Biochemist: The site on this RCC1 family protein from Strongyloidea combines strands, where backbone groups need hydrogen-bond partners, with helical and loop surfaces that mix greasy and charged side chains. How does a 64-residue minibinder satisfy both?

The target sequence: MPSCLHKVSSVSCGNFHTILLAADGTVFSFGSNCHGQLGTGDVRSKAEPQMVVLPQDVQVVQVAAGANHTVLRTSLGAVYTFGAHKMGQLIRPPDDDSCWHATPGRVPGFGPGCESFATWIGAVGDATLIHSHTALIHSEDVIDAQLVASKVRPNFLNFLKQPFPMSEKELLGSDDLTREK

The starting binder: MAELFQQLDGKSESEIVKIFTDNGFTLVSKKVREEEDPNIYILIFKLGDSTYLLVFGEKKDDNQ

A model of the two together, with the target as the first chain:
Amino acid sequence: MPSCLHKVSSVSCGNFHTILLAADGTVFSFGSNCHGQLGTGDVRSKAEPQMVVLPQDVQVVQVAAGANHTVLRTSLGAVYTFGAHKMGQLIRPPDDDSCWHATPGRVPGFGPGCESFATWIGAVGDATLIHSHTALIHSEDVIDAQLVASKVRPNFLNFLKQPFPMSEKELLGSDDLTREK
Amino acid sequence: MAELFQQLDGKSESEIVKIFTDNGFTLVSKKVREEEDPNIYILIFKLGDSTYLLVFGEKKDDNQ
């Protein structure tokens, strides 16, 4: 990591991992990774800081580490999560990759293309907290539906999904399977 | 808020709700997914113009 370009502006620590936020909005992680809490796409622990790869032009403004998971908030009000997931910590659906939780992914409903703008985040133990100044419109219903779908999701092409309010309002910022950035 | 949030580690759902309501928050929505272990709680609290989404799990095997 090029140390001369990355002044640390904040640090957050989980039980055995550390998240560093640089002043320019880049994120580094190191420590335990058996739950994917470093966001490196694998579950191997890292003794040295690793850059967390995020889509182009994402600027992280806040980081928060729970016991075994990580939450990031961006300047555009999006929330990214990675790490332990069985307690609902990541607030997002799994995908086809068995290590989906080890790669940063967006929490539905927050940020560009979505109805809510995250203004603060927190993580403690296995809990995740997201703040907004406006109502988190429909968020509990959407989050509940996403957590239910996280069990075993049938092949999407095998099931004809009807357009419904949630897909128009809440999935636009979570296009997951073939991320360009 | 960070001090309040730090009190939540290891607490049950009812203890968490009490902590928030004792500090002036209003619980405006509670959803619970109970079909598997753990129970997953999806809570929305309000305080003034602020809205908070809190998600956590609670294992069923003891101190519920």

Structural biologist: Every structure and outcome here is a computed prediction, not a measurement. The binder's third strand pairs with the target's backbone at Thr128, Ile130 and Ser132. Its first helix covers target residues 122 to 129, and its other strands face the target's helical stretch from Glu140 to Lys151.

Biochemist: On the third strand, binder Ser50 rests against target His131 and hydrogen-bonds to it. Briefly, what does glutamine in place of Ser50 do to binding?

Structural biologist: It impairs predicted binding. Glutamine keeps those contacts and reaches target His133, but the pose shifts, perhaps to accommodate its length. The starting design remains the incumbent, our best so far.

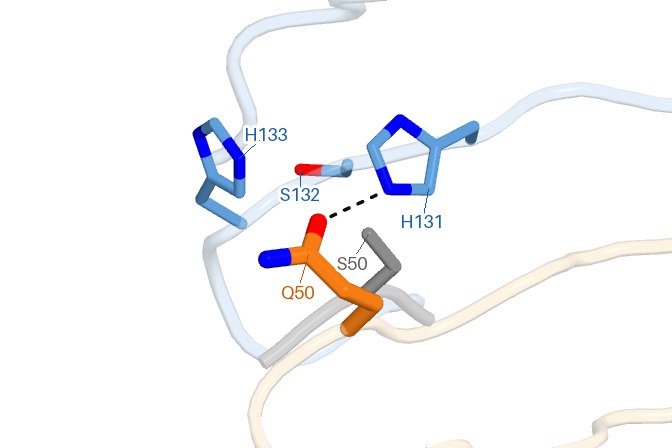
Glutamine (orange) in place of Ser50 (gray), with target His131, Ser132 and His133 in blue. These views use one predicted model apiece and draw its polar contacts as dashes; some don't hold up in repeat predictions, and the text doesn't count them.

Biochemist: Binder Thr51 pairs its backbone with target Ser132 and touches Leu136. Predict the consequence of tyrosine in place of Thr51.

Structural biologist: Stronger engagement is expected. Tyrosine preserves both interactions and adds target Thr134 and Ala135, so its broad ring probably covers loop surface that threonine cannot reach. This variant becomes the incumbent.

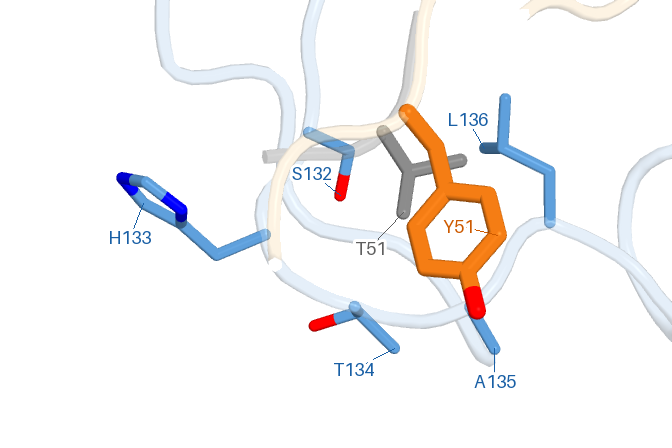
Tyrosine in place of Thr51, beside target residues Ser132 through Leu136.

Biochemist: Binder loop residue Glu35 starts out salt-bridged to target Lys151, but has no steady partner in the incumbent. What happens with glutamine in place of Glu35?

Structural biologist: Predicted binding stays put. The pose shifts, and glutamine only grazes target Lys86. The charge seems dispensable, and the incumbent stands.

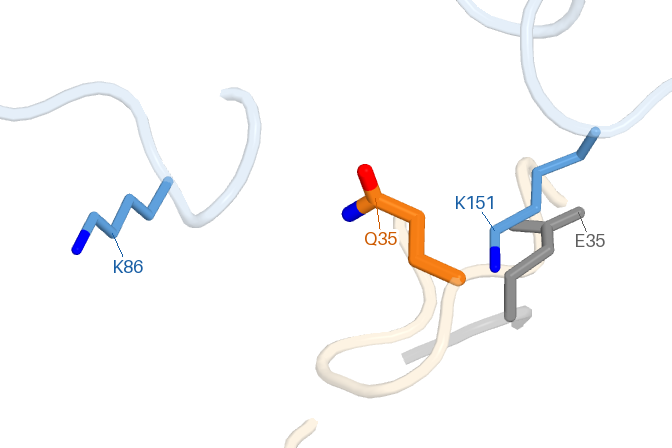
Glutamine in place of Glu35, with target Lys86 and Lys151.

Biochemist: Binder Ser29, on the first strand, hydrogen-bonds to target Glu140. Does glycine in place of Ser29 weaken or strengthen the association?

Structural biologist: It weakens it greatly in the model. That bond disappears and the pose moves. Binder Ser50 gains a hydrogen bond to target His133, but Tyr51 leaves target Leu136. Both the missing hydroxyl and glycine's tendency to loosen a strand may contribute.

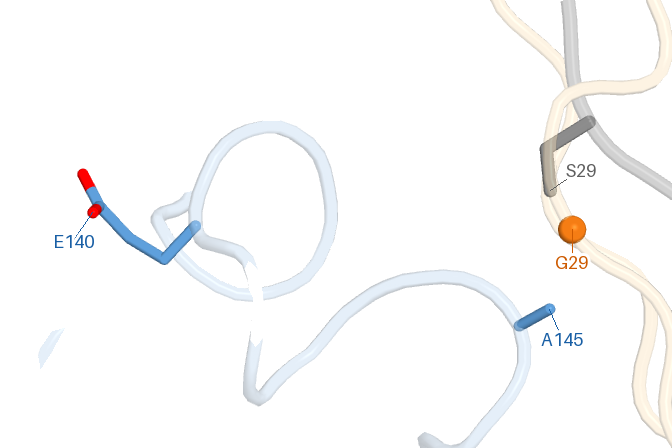
Glycine in place of Ser29, with target Glu140 and Ala145.

Biochemist: Binder Tyr51 lies over target Thr134, Ala135 and Leu136. What of glutamine in place of Tyr51?

Structural biologist: Predicted binding suffers. In a shifted pose, glutamine keeps the Ser132 pairing, touches Leu136 and hydrogen-bonds to its backbone, but gives up Thr134 and Ala135. The ring's coverage appears worth more than the new bond, so tyrosine stays.

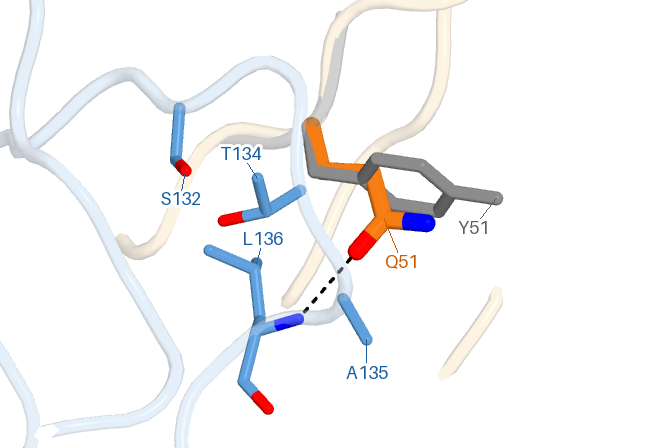
Glutamine in place of Tyr51, with the old binder laid onto the new pose, near target Ser132, Thr134, Ala135 and Leu136.

Biochemist: Binder Gly57, on the third strand, forms a backbone hydrogen bond with target Met87. What do you expect from tyrosine in place of Gly57?

Structural biologist: Much weaker predicted engagement. Tyrosine touches target Met87 and Asp126 and hydrogen-bonds to the latter, but the backbone bond is gone. Binder Ile40 also loses target Gly88, and binder Lys59 loses Met87. The ring probably denies the backbones the close approach that glycine allows.

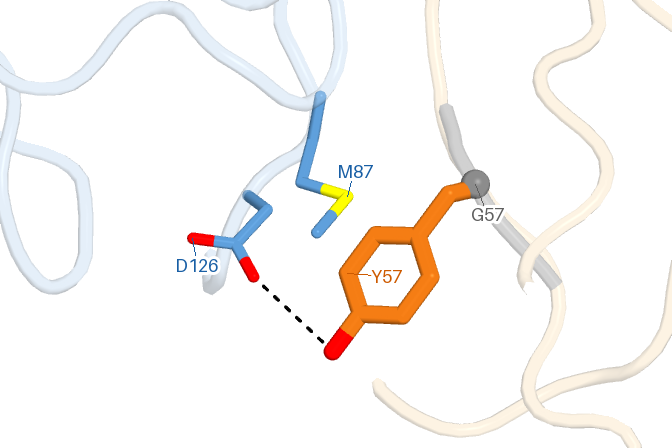
Tyrosine in place of Gly57, with the old binder overlaid on the new pose, near target Met87 and Asp126.

Biochemist: Mid-strand, binder Leu53 pairs with target Ile130 and nestles against it, Phe110 and Ile143. How does binding respond to phenylalanine in place of Leu53?

Structural biologist: It is predicted to fall. The ring keeps Phe110 and Ile130 and trades Ile143 for target Phe156. The pose shifts, parting binder Val55 from target Gly88 and binder Lys59 from Met87. Both side chains are hydrophobic, so size or shape is the likely problem.

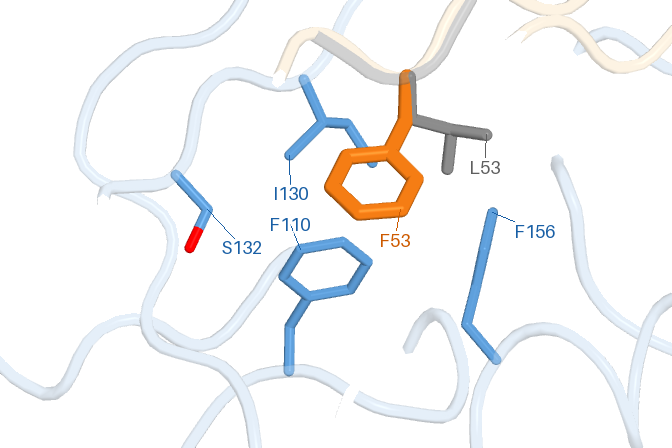
Phenylalanine in place of Leu53, with the old binder overlaid on the new pose, among target Phe110, Ile130, Ser132 and Phe156.

Biochemist: In the first helix, binder Phe5 covers target Gly122, Ala123, Val124, Ala127 and Leu129. Does leucine in place of Phe5 weaken or strengthen the association?

Structural biologist: It strengthens the modelled association. Leucine holds that patch except for Ala127, while binder Lys59 lets go of target Met87. The contacts don't explain the gain, though a smaller side chain may seat the helix more comfortably. The new incumbent carries Leu5 and Tyr51.

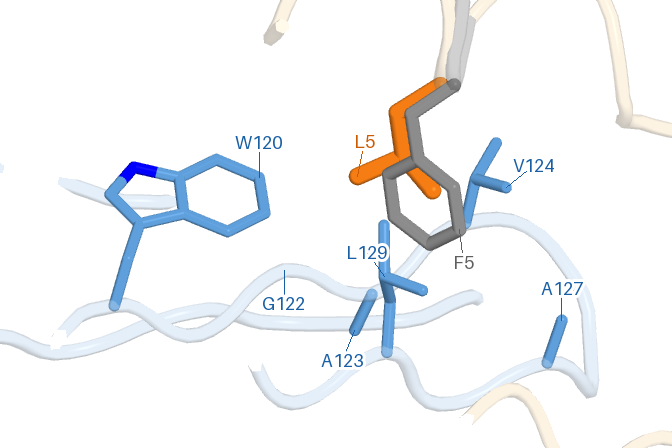
Leucine in place of Phe5, against target Trp120, Gly122, Ala123, Val124, Ala127 and Leu129.

Biochemist: Binder Val32, on the first strand, has no lasting contact with the target. Briefly, isoleucine in place of Val32?

Structural biologist: No appreciable predicted effect, so valine stays. Isoleucine finds no partner either. Elsewhere, binder Leu53 gains target Ile91, binder Lys31 loses its salt bridge to Asp141, and both Lys31 and Ile42 leave target Asp144, with little apparent net cost.

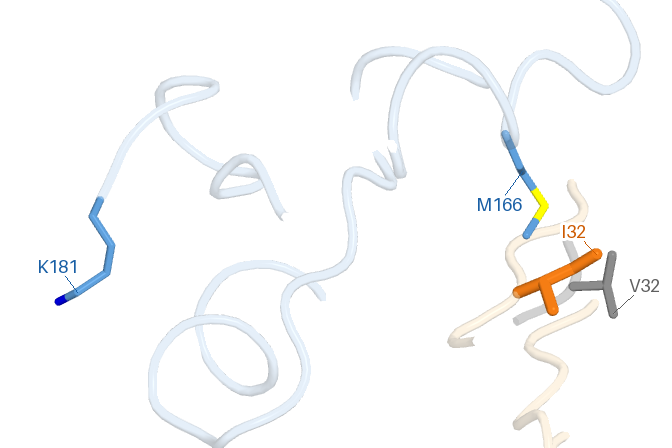
Isoleucine in place of Val32, with target Met166 and Lys181.

Biochemist: On the same strand, binder Lys30 just brushes target Glu140. Predict the consequence of valine in place of Lys30.

Structural biologist: Weaker engagement is predicted. Valine merely skims target Pro165 in a shifted pose. Binder Arg33 gains target Phe156, while binder Lys31 and Ile42 lose Asp144. Removing positive charge near an acidic helix may hurt, but such faint contacts cannot settle it.

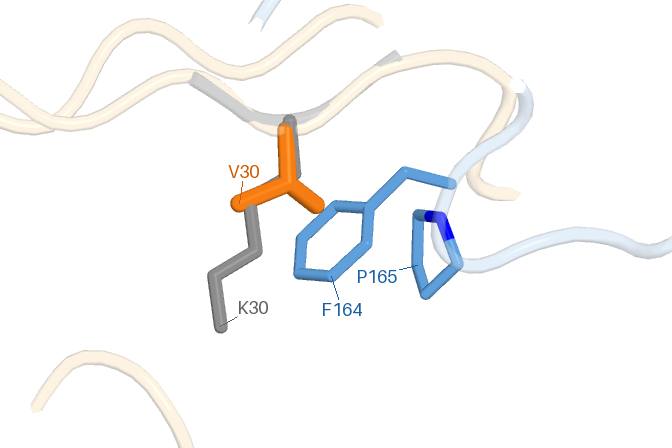
Valine in place of Lys30, with the old binder overlaid on the new pose, near target Phe164 and Pro165.

Biochemist: Binder Pro38 sits in a loop against target Met87. What happens with tyrosine in place of Pro38?

Structural biologist: Computed binding holds about level. Tyrosine keeps Met87 and hydrogen-bonds to the backbone of target Lys86, while binder Leu53 gains Ile143. Those gains may be offset by losing proline's rigidity. The change is not kept.

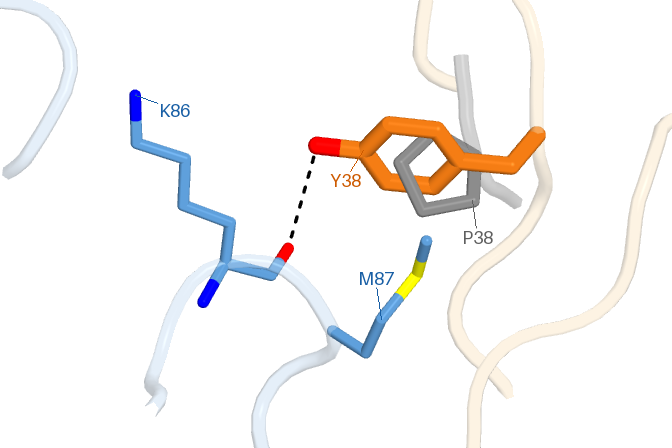
Tyrosine in place of Pro38, beside target Lys86 and Met87.

Biochemist: Binder Glu13, in the second helix, makes no steady target contact. Does alanine in place of Glu13 weaken or strengthen the association?

Structural biologist: Neither, by prediction. Alanine also stays clear, although binder Ile42 loses target Asp144. The position seems to lie outside the interface, and the incumbent stands.

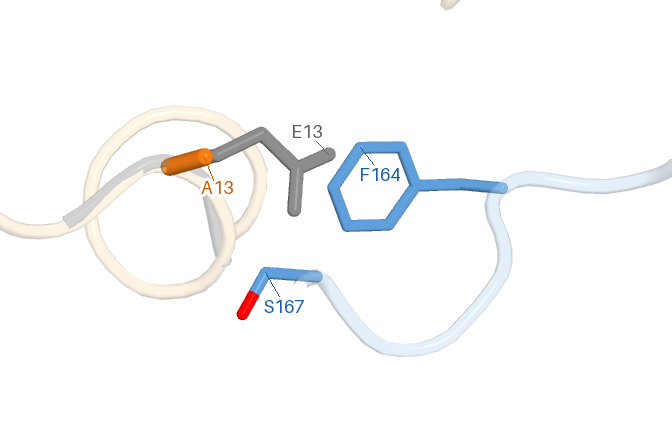
Alanine in place of Glu13, with the old binder overlaid on the new pose, and target Phe164 and Ser167.

Biochemist: Binder Asn63, in the tail, has no regular target partner. And serine in place of Asn63?

Structural biologist: Essentially no effect on predicted binding. Serine is equally unengaged, so the target presumably cannot tell them apart. Asparagine stays.

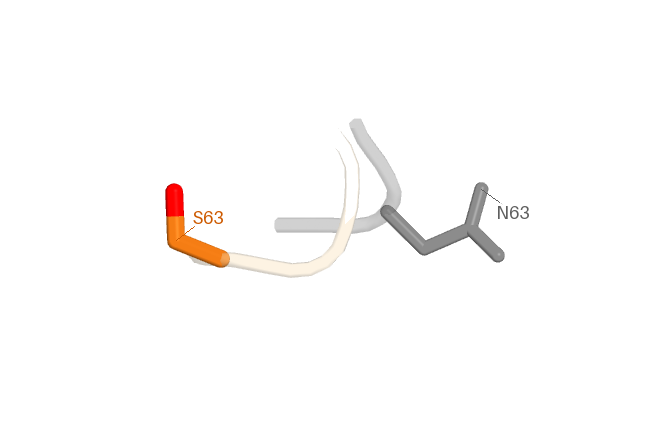
Serine in place of Asn63, with the old binder overlaid on the new pose and no target residue close enough to draw.

Biochemist: Back to binder Glu35, still without a steady partner. What do you expect from glycine in place of Glu35?

Structural biologist: About the same modelled engagement. Glycine makes no lasting contact, though binder Ile42 gains target Ile143 and binder Lys59 regains Met87. As with glutamine, this suggests that the side chain matters little. The incumbent is unchanged.

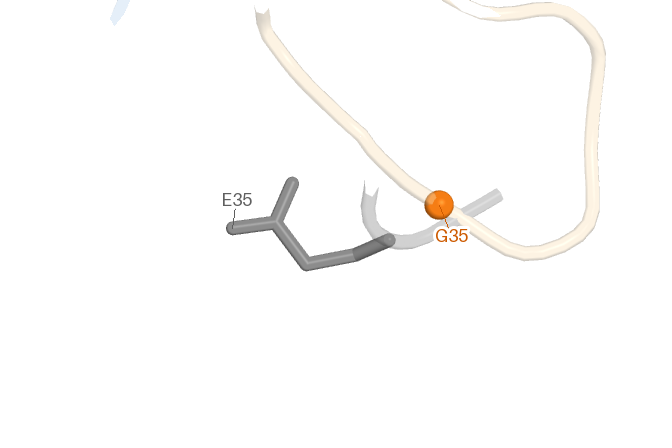
Glycine in place of Glu35, with the old binder overlaid on the new pose and no target residue within drawing range.

Biochemist: Its neighbor, binder Glu36, leans on target Lys151. What happens with phenylalanine in place of Glu36?

Structural biologist: Predicted binding goes down. The ring touches target Leu147 as well as Lys151, and binder Lys59 regains Met87. Still, an acid probably suits the lysine's surroundings better, even without a steady salt bridge.

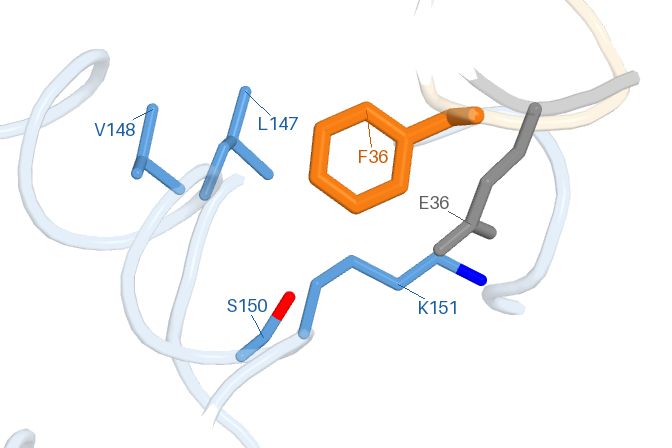
Phenylalanine in place of Glu36, beside target Leu147, Val148, Ser150 and Lys151.

Biochemist: On the third strand, binder Val55 pairs with target Thr128 and contacts Gly88 and Ile91. Does asparagine in place of Val55 weaken or strengthen the association?

Structural biologist: It weakens it in the model. Asparagine retains Thr128 and Ile91, loses Gly88 and hydrogen-bonds to target Gln146. The pose shifts: binder Ile42 reaches Gln146 and Lys59 reaches Met87, but binder Ser29 and Lys31 release target Glu140, and the Asp141 salt bridge breaks. A polar amide probably fits this spot less well than valine, which is greasy and favors strands.

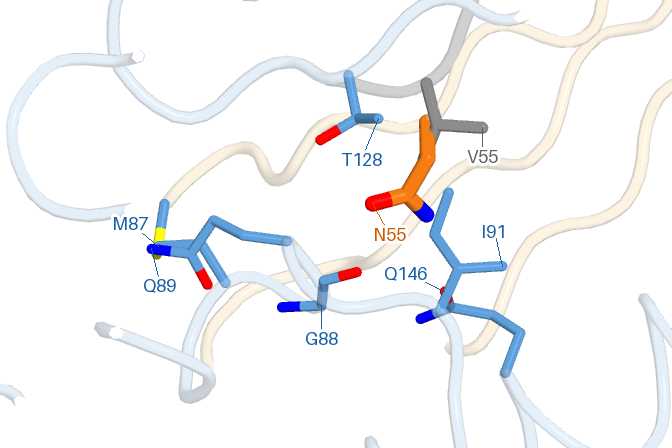
Asparagine in place of Val55, among target Met87, Gly88, Ile91, Thr128 and Gln146.

Biochemist: Along that strand, binder Tyr52 lies against target Leu129 and His131. Briefly, glutamine in place of Tyr52?

Structural biologist: It impairs predicted binding severely. No reliable pose emerges, so new contacts cannot be described. Possibly the ring is needed to cover those residues and brace the strand pairing.

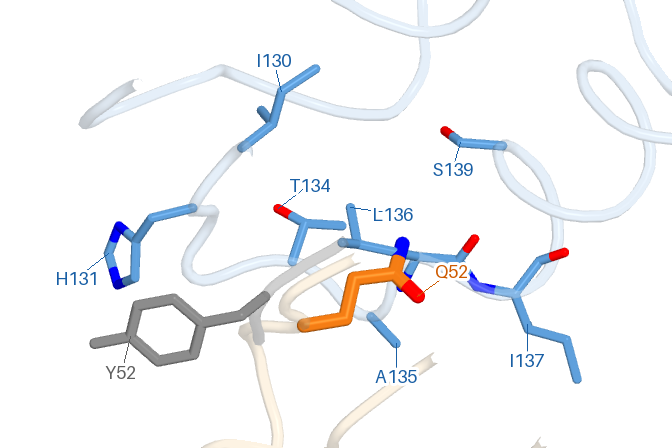
Glutamine in place of Tyr52, with the variant laid onto the earlier design's pose, near target Ile130, His131 and residues Thr134 through Ile137.

Biochemist: At the binder's amino terminus, Met1 touches target Trp120 and Leu129. Predict the consequence of tyrosine in place of Met1.

Structural biologist: Far weaker engagement is expected. Tyrosine keeps Trp120 but loses Leu129, and binder Ile42 comes off target Asp144. Flexible methionine may fit where a rigid ring cannot, though these modest losses hardly explain so large a drop.

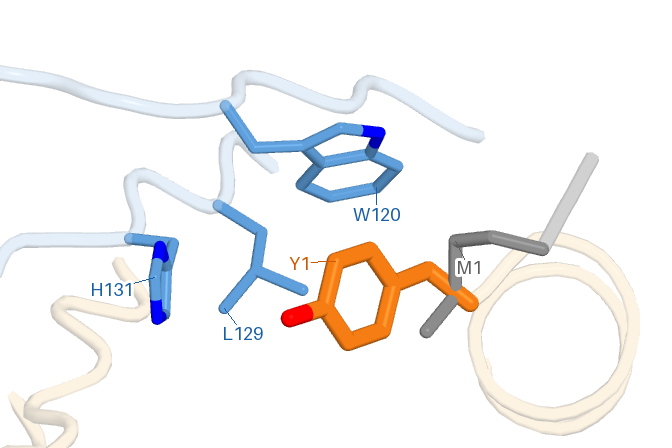
Tyrosine in place of Met1, with target Trp120, Leu129 and His131.

Biochemist: Which design is best overall?

Structural biologist: The one with tyrosine in place of Thr51 and leucine in place of Phe5. It is predicted to bind better than the starting design, with a confidently modelled interface.

Its sequence: MAELLQQLDGKSESEIVKIFTDNGFTLVSKKVREEEDPNIYILIFKLGDSYYLLVFGEKKDDNQ

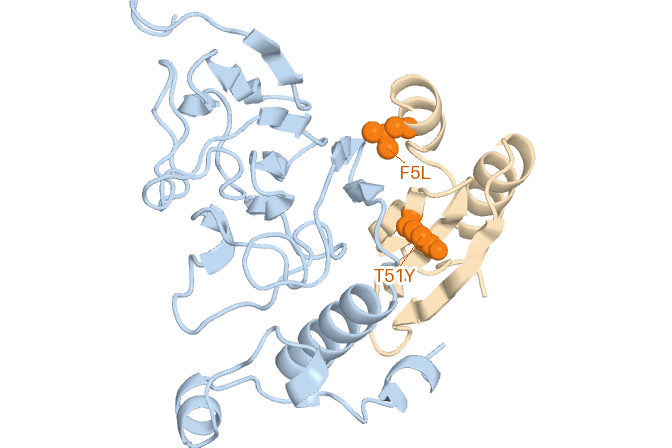
The whole final complex, with the target pale blue, the binder pale orange, and the changed side chains Leu5 and Tyr51 as orange spheres.

Biochemist: So what does this target want from a binder?

Structural biologist: The predictions favor a strand that pairs with target Thr128, Ile130 and Ser132, with side chains fitted to each spot. That means a small serine at binder position 50, tyrosine at 51 over the Thr134 to Leu136 loop, and tyrosine at 52 over Leu129 and His131. Leucine at 53 and valine at 55 supply compact hydrophobic surface, and glycine at 57 lets the backbone reach target Met87.

Beside that strand, they favor binder Met1 and Leu5 on the target's hydrophobic patch around Trp120, Val124 and Leu129. Toward the target's helical stretch, they favor binder Ser29 bonded to Glu140, Lys30 nearby, and Glu36 beside Lys151. Binder positions 13, 32, 35, 38 and 63 tolerate the changes tried, without gain.

They argue against rings at binder positions 1, 5, 36, 53 and 57, amides at 50, 51, 52 and 55, and glycine at 29. Extra contacts alone are a poor guide, since several variants gain them while disturbing the fit and losing predicted binding.